The target was the addiction module toxin RelE from Alphaproteobacteria: MKAQWTIVLTESSIKEINKMGKSENERIQRFLYEKLLGSDDPRIFGKKLTGPLHQFWSYRVGDYRIISKIKDDVLTIIVVRVGHRKDVYEQEITH

The starting binder was a nanobody: QVQLVESGGGLVQAGGSLRLSCAASGSRFKFNEMGWYRQAPGKQREVVATSTFRGRTNYADSVKGRFTISRDNDKNTVDLQMNNLKPEDTADYYCRASLKVSIPSSIDYWGQGTQVTVSS

The two are predicted to dock like this:
């Protein structure tokens, strides 16, 4: 049976997405809802982070990065940050 | 901002068909769930049909086999094909779109509704 994952967009991620241009946002949304949700394992498209961010996964979409936490017990991908590759690792992922 | 606009309601004779459409505009997001709800005078609003982004559907028992929900994720639209309509289907029909922002919380968006009247 194929796993059915759910995307959660935190309020922080929603704020970042609302700042983006329309075409960049559409690329991000297609990745999340078509590529990640279309797979049995959301990890295959990403890279697990190390150090202070060891609990998180990073996904690349053009010049943007999506930082997520994956909760297997509830089959949920929590998108905690979306940002340009130059900036996305600078701010703490808190709250 | 996000606005949901319903269309397709009207007056129809029992046994007839209607197709409701709902379009979400102003959204930067795909929605985890979209669906149709209805409220008849003096009654509580009830779920009619829902569809998740990946196409899992759920229907109220009273409409199974008669109504079909369909969703176009690229256009952020959700339609309800209503066949074999009965007078008890008379209600205001509301479109809902839901975006999960935590476990278990969601942001819900609602349309203003479209009236369906089924005469005998």
């Amino acid at each position: 049976m194929k796993a059915q994952w759910t995307i959660v967009l935190t309020e922080s991620s929603i704020k970042e997405i609302n700042k983006m241009g329309k075409s960049e946002n559409e690329r991000i949304q297609r990745f999340l809802y078509e590529k990640l949700l279309g797979s049995d394992d959301p990890r295959i498209f990403g890279k697990k982070l190390t150090g202070p961010l060891h609990q998180f996964w990073s996904y690349r979409v053009g010049d943007y990065r999506i930082i997520s936490k994956i909760k297997d017990d509830v089959l949920t991908i929590i998108v905690v940050r979306v940002g340009h590759r130059k900036d996305v690792y600078e701010q703490e992922i808190t709250h | 901002q996000v606005q949901l606009v319903e269309s397709g309601g009207g007056l129809v004779q029992a046994g007839g068909s209607l197709r409701l459409s709902c379009a979400a505009s102003g959204s930067r997001f795909k929605f985890n769930e979209m669906g149709w709800y209805r409220q008849a005078p003096g009654k509580q609003r009830e779920v009619v049909a829902t569809s998740t982004f990946r196409g899992r559907t759920n229907y109220a028992d009273s409409v199974k086999g008669r109504f079909t929900i369909s969703r176009d994720n690229d256009k952020n639209t959700v339609d309800l094909q209503m066949n074999n309509l009965k007078p008890e289907d008379t209600a205001d029909y509301y479109c809902r779109a839901s975006l999960k922002v935590s476990i278990p919380s969601s942001i819900d968006y609602w349309g203003q509704g479209t009236q369906v009247t089924v005469s005998s």

The site spanned the target's strand at T6 to L9, helices bearing I14, N25, Y33 and L37, and a second strand around T76. The nanobody met it with CDR1 (positions 28–32 here), CDR2 (53–56) and CDR3 (98–104), numbered sequentially along the chain. All structures and binding effects below were computed, not measured. Each trial modified the best design so far, the parent. Replaced residues are always the nanobody's, and the residues they touched are the target's.

## Trial 1

The replacements were F to L at position 29, N to H at position 32, F to L at position 53 and I to E at position 103. F29 had rested on L9, F53 on Y33 and L37, and I103 on T76, while N32 hydrogen-bonded to I7's backbone. The variant came out far behind in the prediction, with no reliable pose. Shrinking two aromatics and adding charge may have weakened nonpolar packing.

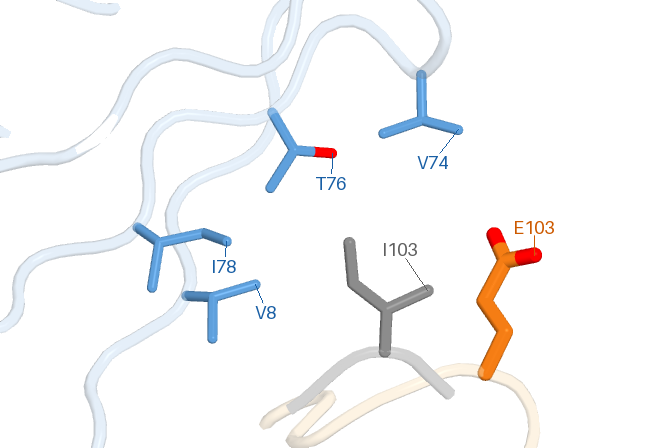
I to E at position 103 near target V8, T76 and I78, overlaid on the parent's pose, with the old side chain gray, the new orange and target residues blue. Each close-up shows one of several predicted models, with close polar atoms joined by dashes; the description keeps to bonds found in a majority of the models.

## Trial 2

This trial combined N to G at position 32, F to W at position 53 and L to F at position 99. N32 had bonded to I7, F53 had met Y33 and L37, and L99 lay against I14. Binding was predicted to diminish sharply, and placement was uncertain. Glycine offers no side-chain hydrogen bond, and the larger rings perhaps crowded the helices.

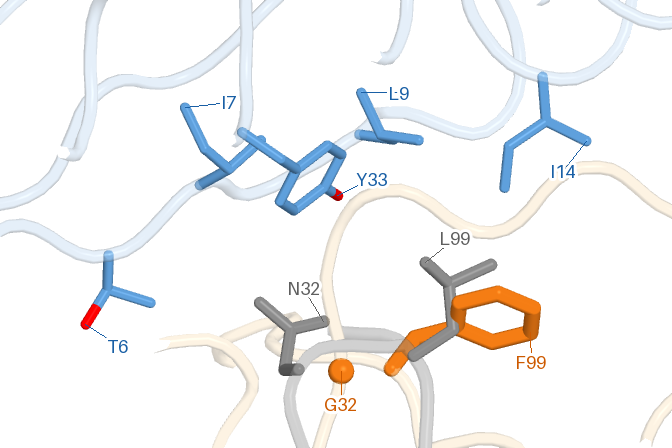
L to F at position 99 and N to G at position 32, overlaid near target I7, I14 and Y33.

## Trial 3

F to Y at position 29 and N to Y at position 32 altered the contacts with L9 and I7. K to R at position 100 changed a residue lying across T6 and V8, backbone-bonded to L9, and V to A at position 101 one that grazed V8–T10 and I14. The design came out far behind, without a trustworthy predicted pose. Extra bulk beside the strand may have interfered.

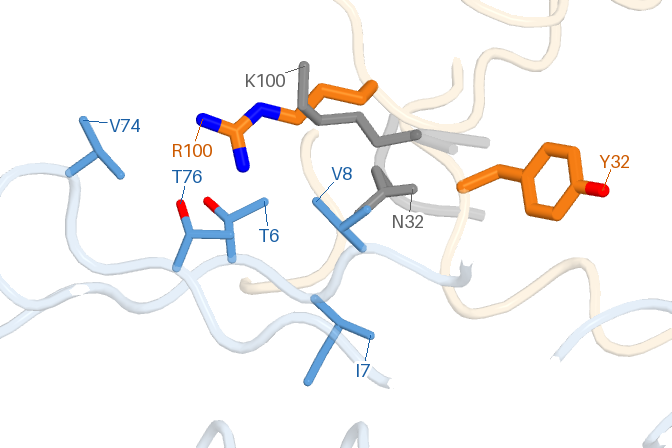
K to R at position 100 and N to Y at position 32, overlaid near target T6, I7 and V8.

## Trial 4

The replacements were F to T at position 53, S to R at position 102 and I to R at position 103. The old residues had touched Y33 and L37, V8 (faintly), and T76, respectively. Predicted binding diminished greatly, and no clear pose emerged. Two arginines may have suited the largely nonpolar strands poorly.

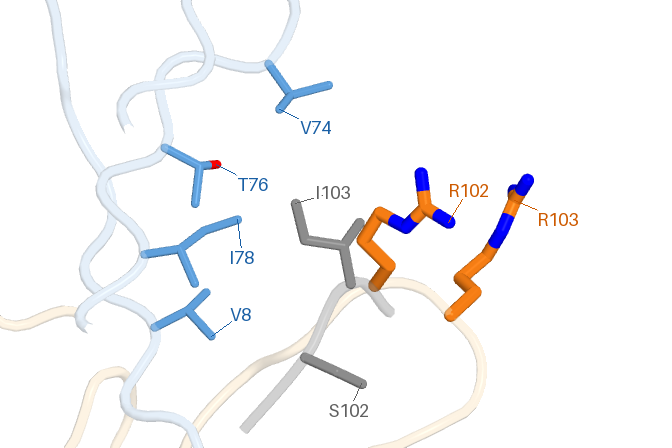
S to R at position 102 and I to R at position 103, overlaid near target V8, V74 and T76.

## Trial 5

F to L at position 53, L to F at position 99 and I to R at position 103 changed the residues packed against Y33 and L37, I14, and T76. This combination came out far behind in the prediction and could not be placed reliably. Each replacement had appeared before, but never alone, so none could be singled out.

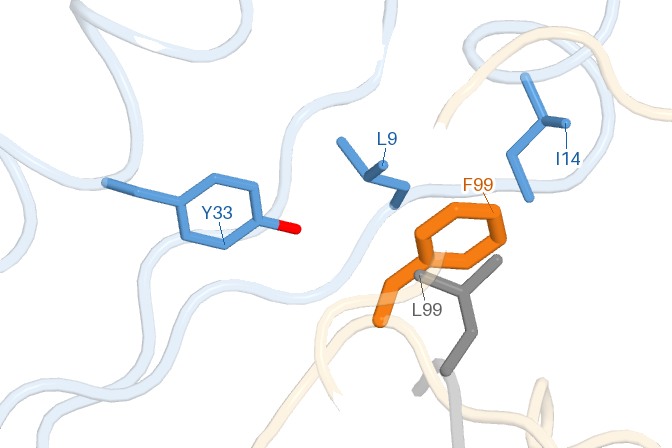
L to F at position 99, near target L9, I14 and Y33.

## Trial 6

The replacements were K to F at position 30, R to N at position 56 and P to S at position 104. K30 had leaned on Y33, R56 had brushed Q4, and P104 had no lasting contact. The set was predicted to boost binding greatly and became the parent. F30 packed against the target's Q29, R30 and Y33, while N56 and S104 made no steady contact. A flat ring covering more helix than lysine was the likeliest reason, though it was not tested alone.

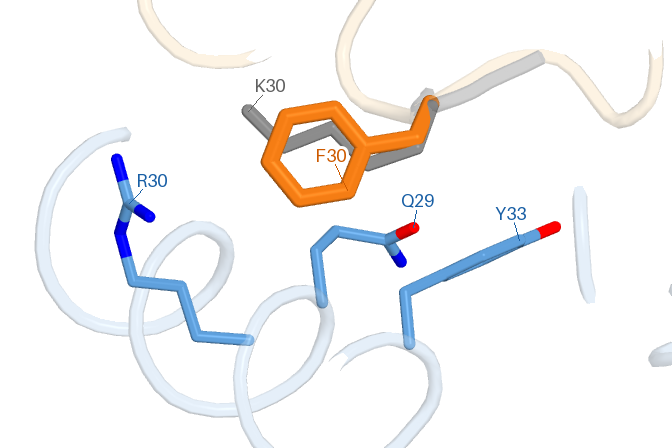
K to F at position 30, near target Q29, R30 and Y33.

## Trial 7

This trial made F to P at position 31, R to L at position 54 and S to Y at position 104. Only R54 had a steady contact, with L37. The variant came out far behind in the prediction, lacking a dependable pose. Proline may have distorted CDR1, and leucine lacks arginine's reach.

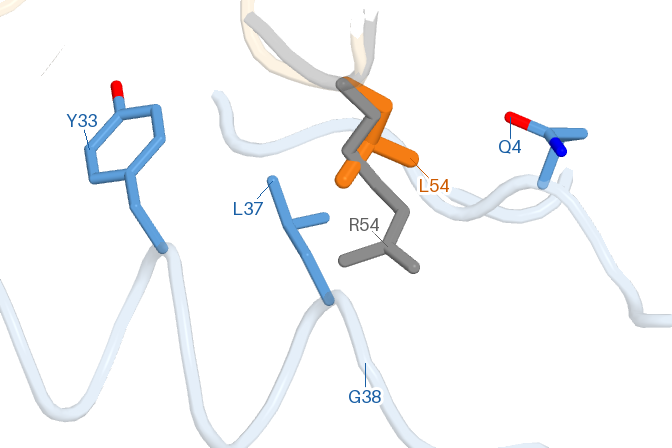
R to L at position 54, overlaid near target Y33, L37 and G38.

## Trial 8

The replacements were F to V at position 29, S to A at position 98, L to I at position 99 and S to D at position 104. F29 had packed on L9, I14 and I17, L99 had skimmed L9, I14 and Y33, and neither serine held a contact. The design came out ahead in the prediction and became the parent.

V29 only brushed L9, I14, N18 and Q29, I99 grazed I14, and A98 and D104 held no contact. However, the nanobody's R28 gained hydrogen bonds to the target's N18 backbone and Q29, and its N32 gained one to Y33. Its framework D74 also lost a like-charge encounter with the target's E34. A smaller residue at position 29 may have let CDR1 settle closer.

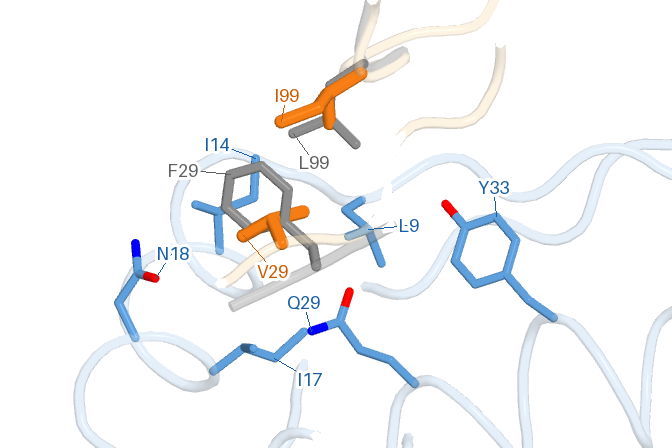
F to V at position 29 and L to I at position 99, near target L9, I14 and I17.

## Trial 9

Here came R to G at position 54, N to D at position 56, I to Q at position 99 and I to L at position 103. In this parent, R54 bonded to E34's backbone and covered L37 and G38, N56 bonded to Q4, I99 grazed I14, and I103 packed on K71, V74 and I78. Predicted binding diminished steeply, with no credible pose. Glycine could have supplied none of R54's side-chain contacts.

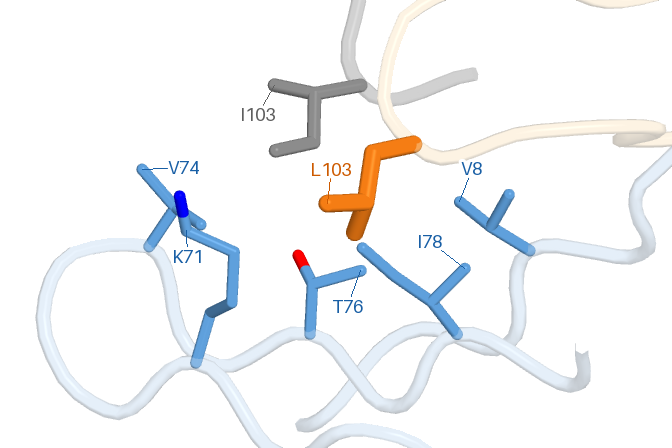
I to L at position 103, overlaid near target K71, V74 and I78.

## Trial 10

The replacements were R to S at position 28, F to S at position 30, N to S at position 56 and V to L at position 101. R28 had bonded to N18, M20, N25 and Q29, F30 had covered Q29, R30 and Y33, N56 had bonded to Q4, and V101 had skimmed the strand. The variant came out far behind, its predicted placement unresolved. Serines were probably too short to preserve CDR1's contacts.

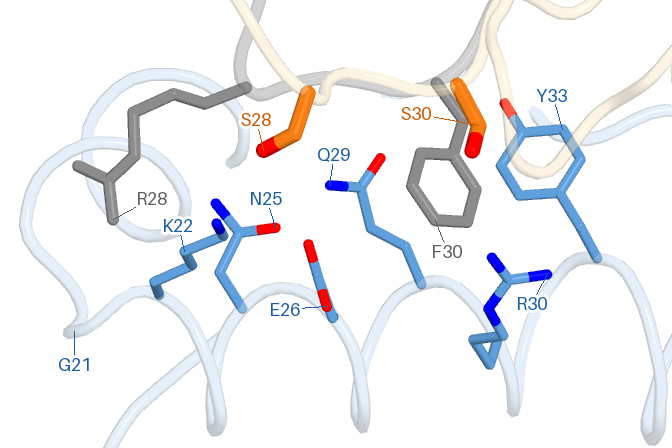
R to S at position 28 and F to S at position 30, overlaid near target N25, Q29 and Y33.

## Trial 11

V to F at position 29, N to R at position 56 and A to S at position 98 restored starting residues. V29 had lightly touched L9, I14, N18 and Q29, N56 had bonded to Q4, and A98 had no steady partner. The reversion was predicted to diminish binding. F29 packed on L9, I14, I17 and N18, and R56 on Q4, but the three hydrogen bonds gained in trial 8 vanished and the nanobody's D74 again neared the target's E34. Fuller packing apparently did not repay those losses.

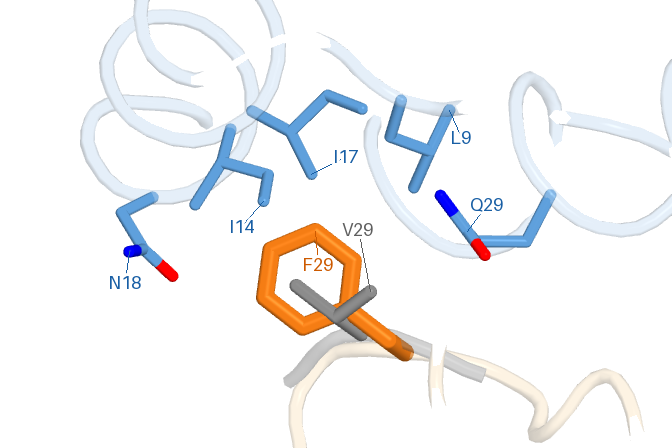
V to F at position 29, near target L9, I14, I17 and N18.

## Trial 12

The replacements were V to P at position 29, F to L at position 53 and K to P at position 100. V29 had light contacts around I14, F53 rested on Y33, and K100 paired backbones with L9. The design came out far behind in the prediction, with no settled pose. Proline lacks a backbone NH and may have disrupted that pairing.

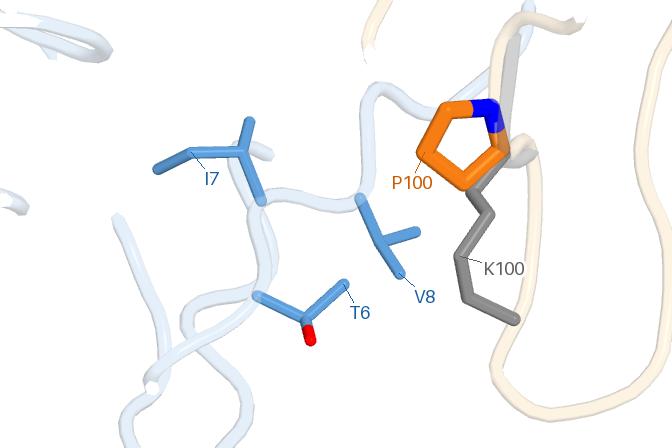
K to P at position 100, overlaid near target T6, I7 and V8.

## Trial 13

This trial combined V to F at position 29, F to K at position 30 and N to R at position 56. V29 had grazed L9 and the helices, F30 had covered Q29, R30 and Y33, and N56 had bonded to Q4. Binding was predicted to diminish greatly. F29 and R56 packed as in trial 11, and the same three bonds disappeared, although R28 found others to I17 and N18. K30 kept a backbone bond to Q29 but packed only on Y33. The steeper drop than in trial 11 pointed to the lost ring, though position 98 also differed.

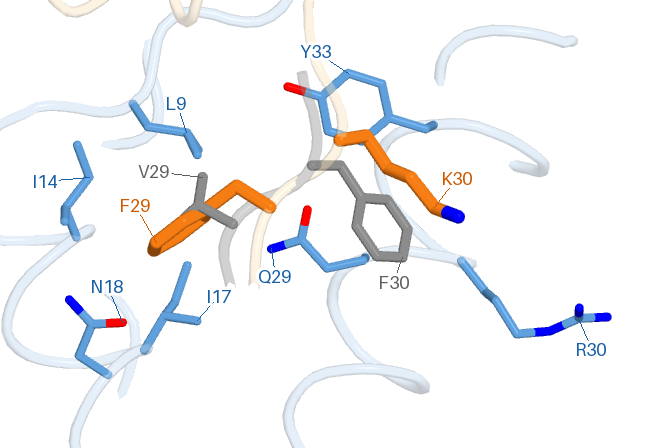
V to F at position 29 and F to K at position 30, near target I14, Q29, R30 and Y33.

## Trial 14

The replacements were V to M at position 29, F to L at position 30 and S to W at position 102. V29 and S102 had touched lightly around I14 and V8, respectively, while F30 lay along the Y33 helix. The variant came out far behind in the prediction, without a convincing pose. Leucine may have been a poor substitute for a flat ring.

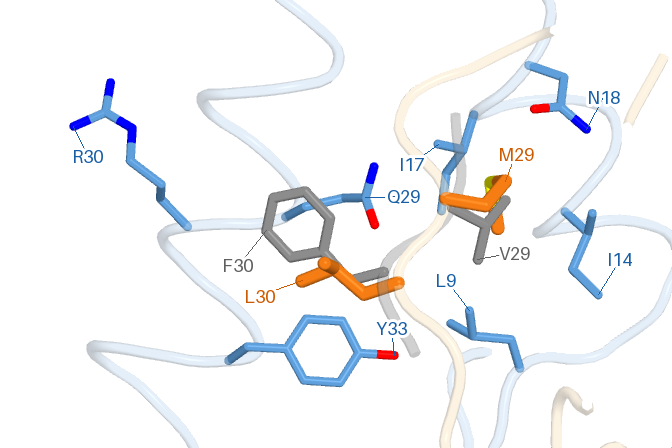
F to L at position 30 and V to M at position 29, overlaid near target I14, Q29 and Y33.

## Trial 15

R to N at position 28 and F to V at position 30 changed CDR1's helix contacts. N to F at position 56 and K to I at position 100 changed the partners of Q4 and of T6, V8 and L9. Predicted binding diminished heavily, and the pose was indeterminate. Asparagine probably could not match R28's reach, and phenylalanine could not replace N56's hydrogen bond.

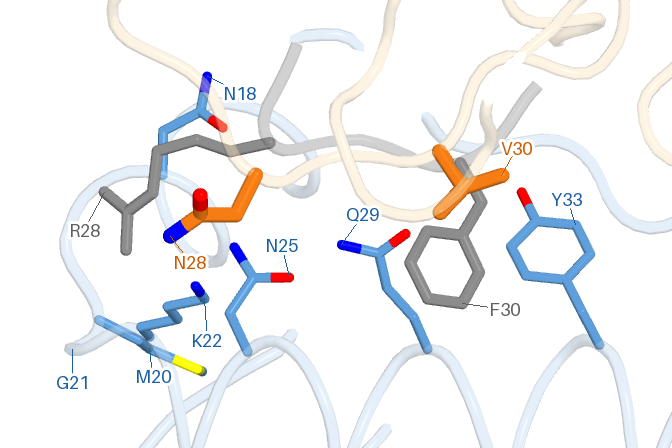
R to N at position 28 and F to V at position 30, overlaid near target N18, M20, Q29 and Y33.

## Trial 16

The replacements were R to T at position 28, F to T at position 30, R to T at position 54 and S to W at position 102. The first three residues had contacted the helices from N18 to G38, and S102 had brushed V8. The design came out far behind in the prediction, with no reliable placement. Shortening three contact residues together probably cost too much.

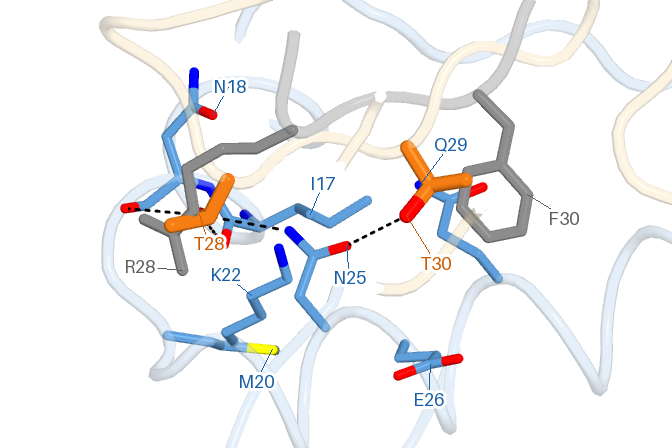
R to T at position 28 and F to T at position 30, overlaid near target N18, N25 and Q29.

## What the predictions favored

The best design came from trial 8, carrying the replacements of trials 6 and 8: QVQLVESGGGLVQAGGSLRLSCAASGSRVFFNEMGWYRQAPGKQREVVATSTFRGNTNYADSVKGRFTISRDNDKNTVDLQMNNLKPEDTADYYCRAAIKVSIDSSIDYWGQGTQVTVSS

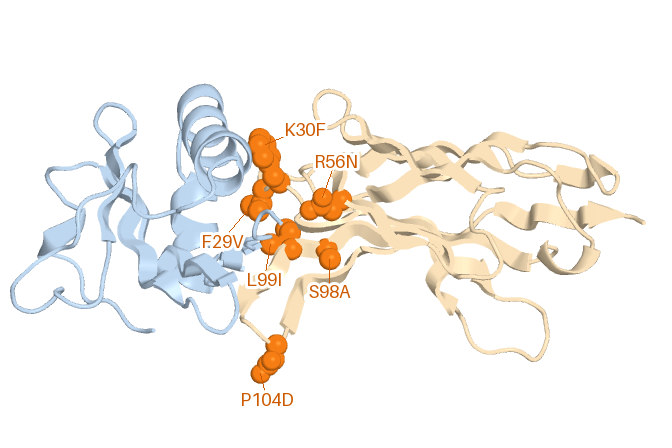
The final complex, with the target pale blue, the nanobody pale orange and side chains differing from the start as orange spheres.

This design came out far ahead of the start, with a confidently predicted interface. In CDR1, the predictions favored a long hydrogen-bond donor at position 28 for the target's N18 and M20 backbone, a small residue at 29, an aromatic at 30 against the target's Q29, R30 and Y33, and asparagine at 32 bridging the target's I7 and Y33.

Elsewhere, the nanobody's F53 covered Y33, R54 reached E34, L37 and G38 despite the nearby positive K2, N56 bonded to Q4, and D74 formed a salt bridge with the target's R30. In CDR3, K100 paired backbones with the target's L9, and nonpolar I103 packed against its K71, V74 and I78.

The predictions disfavored designs that shortened R28, F30 or R54, enlarged V29, put proline at 29, 31 or 100, or placed charge at 103. Because replacements always came in groups, these preferences remain inferences.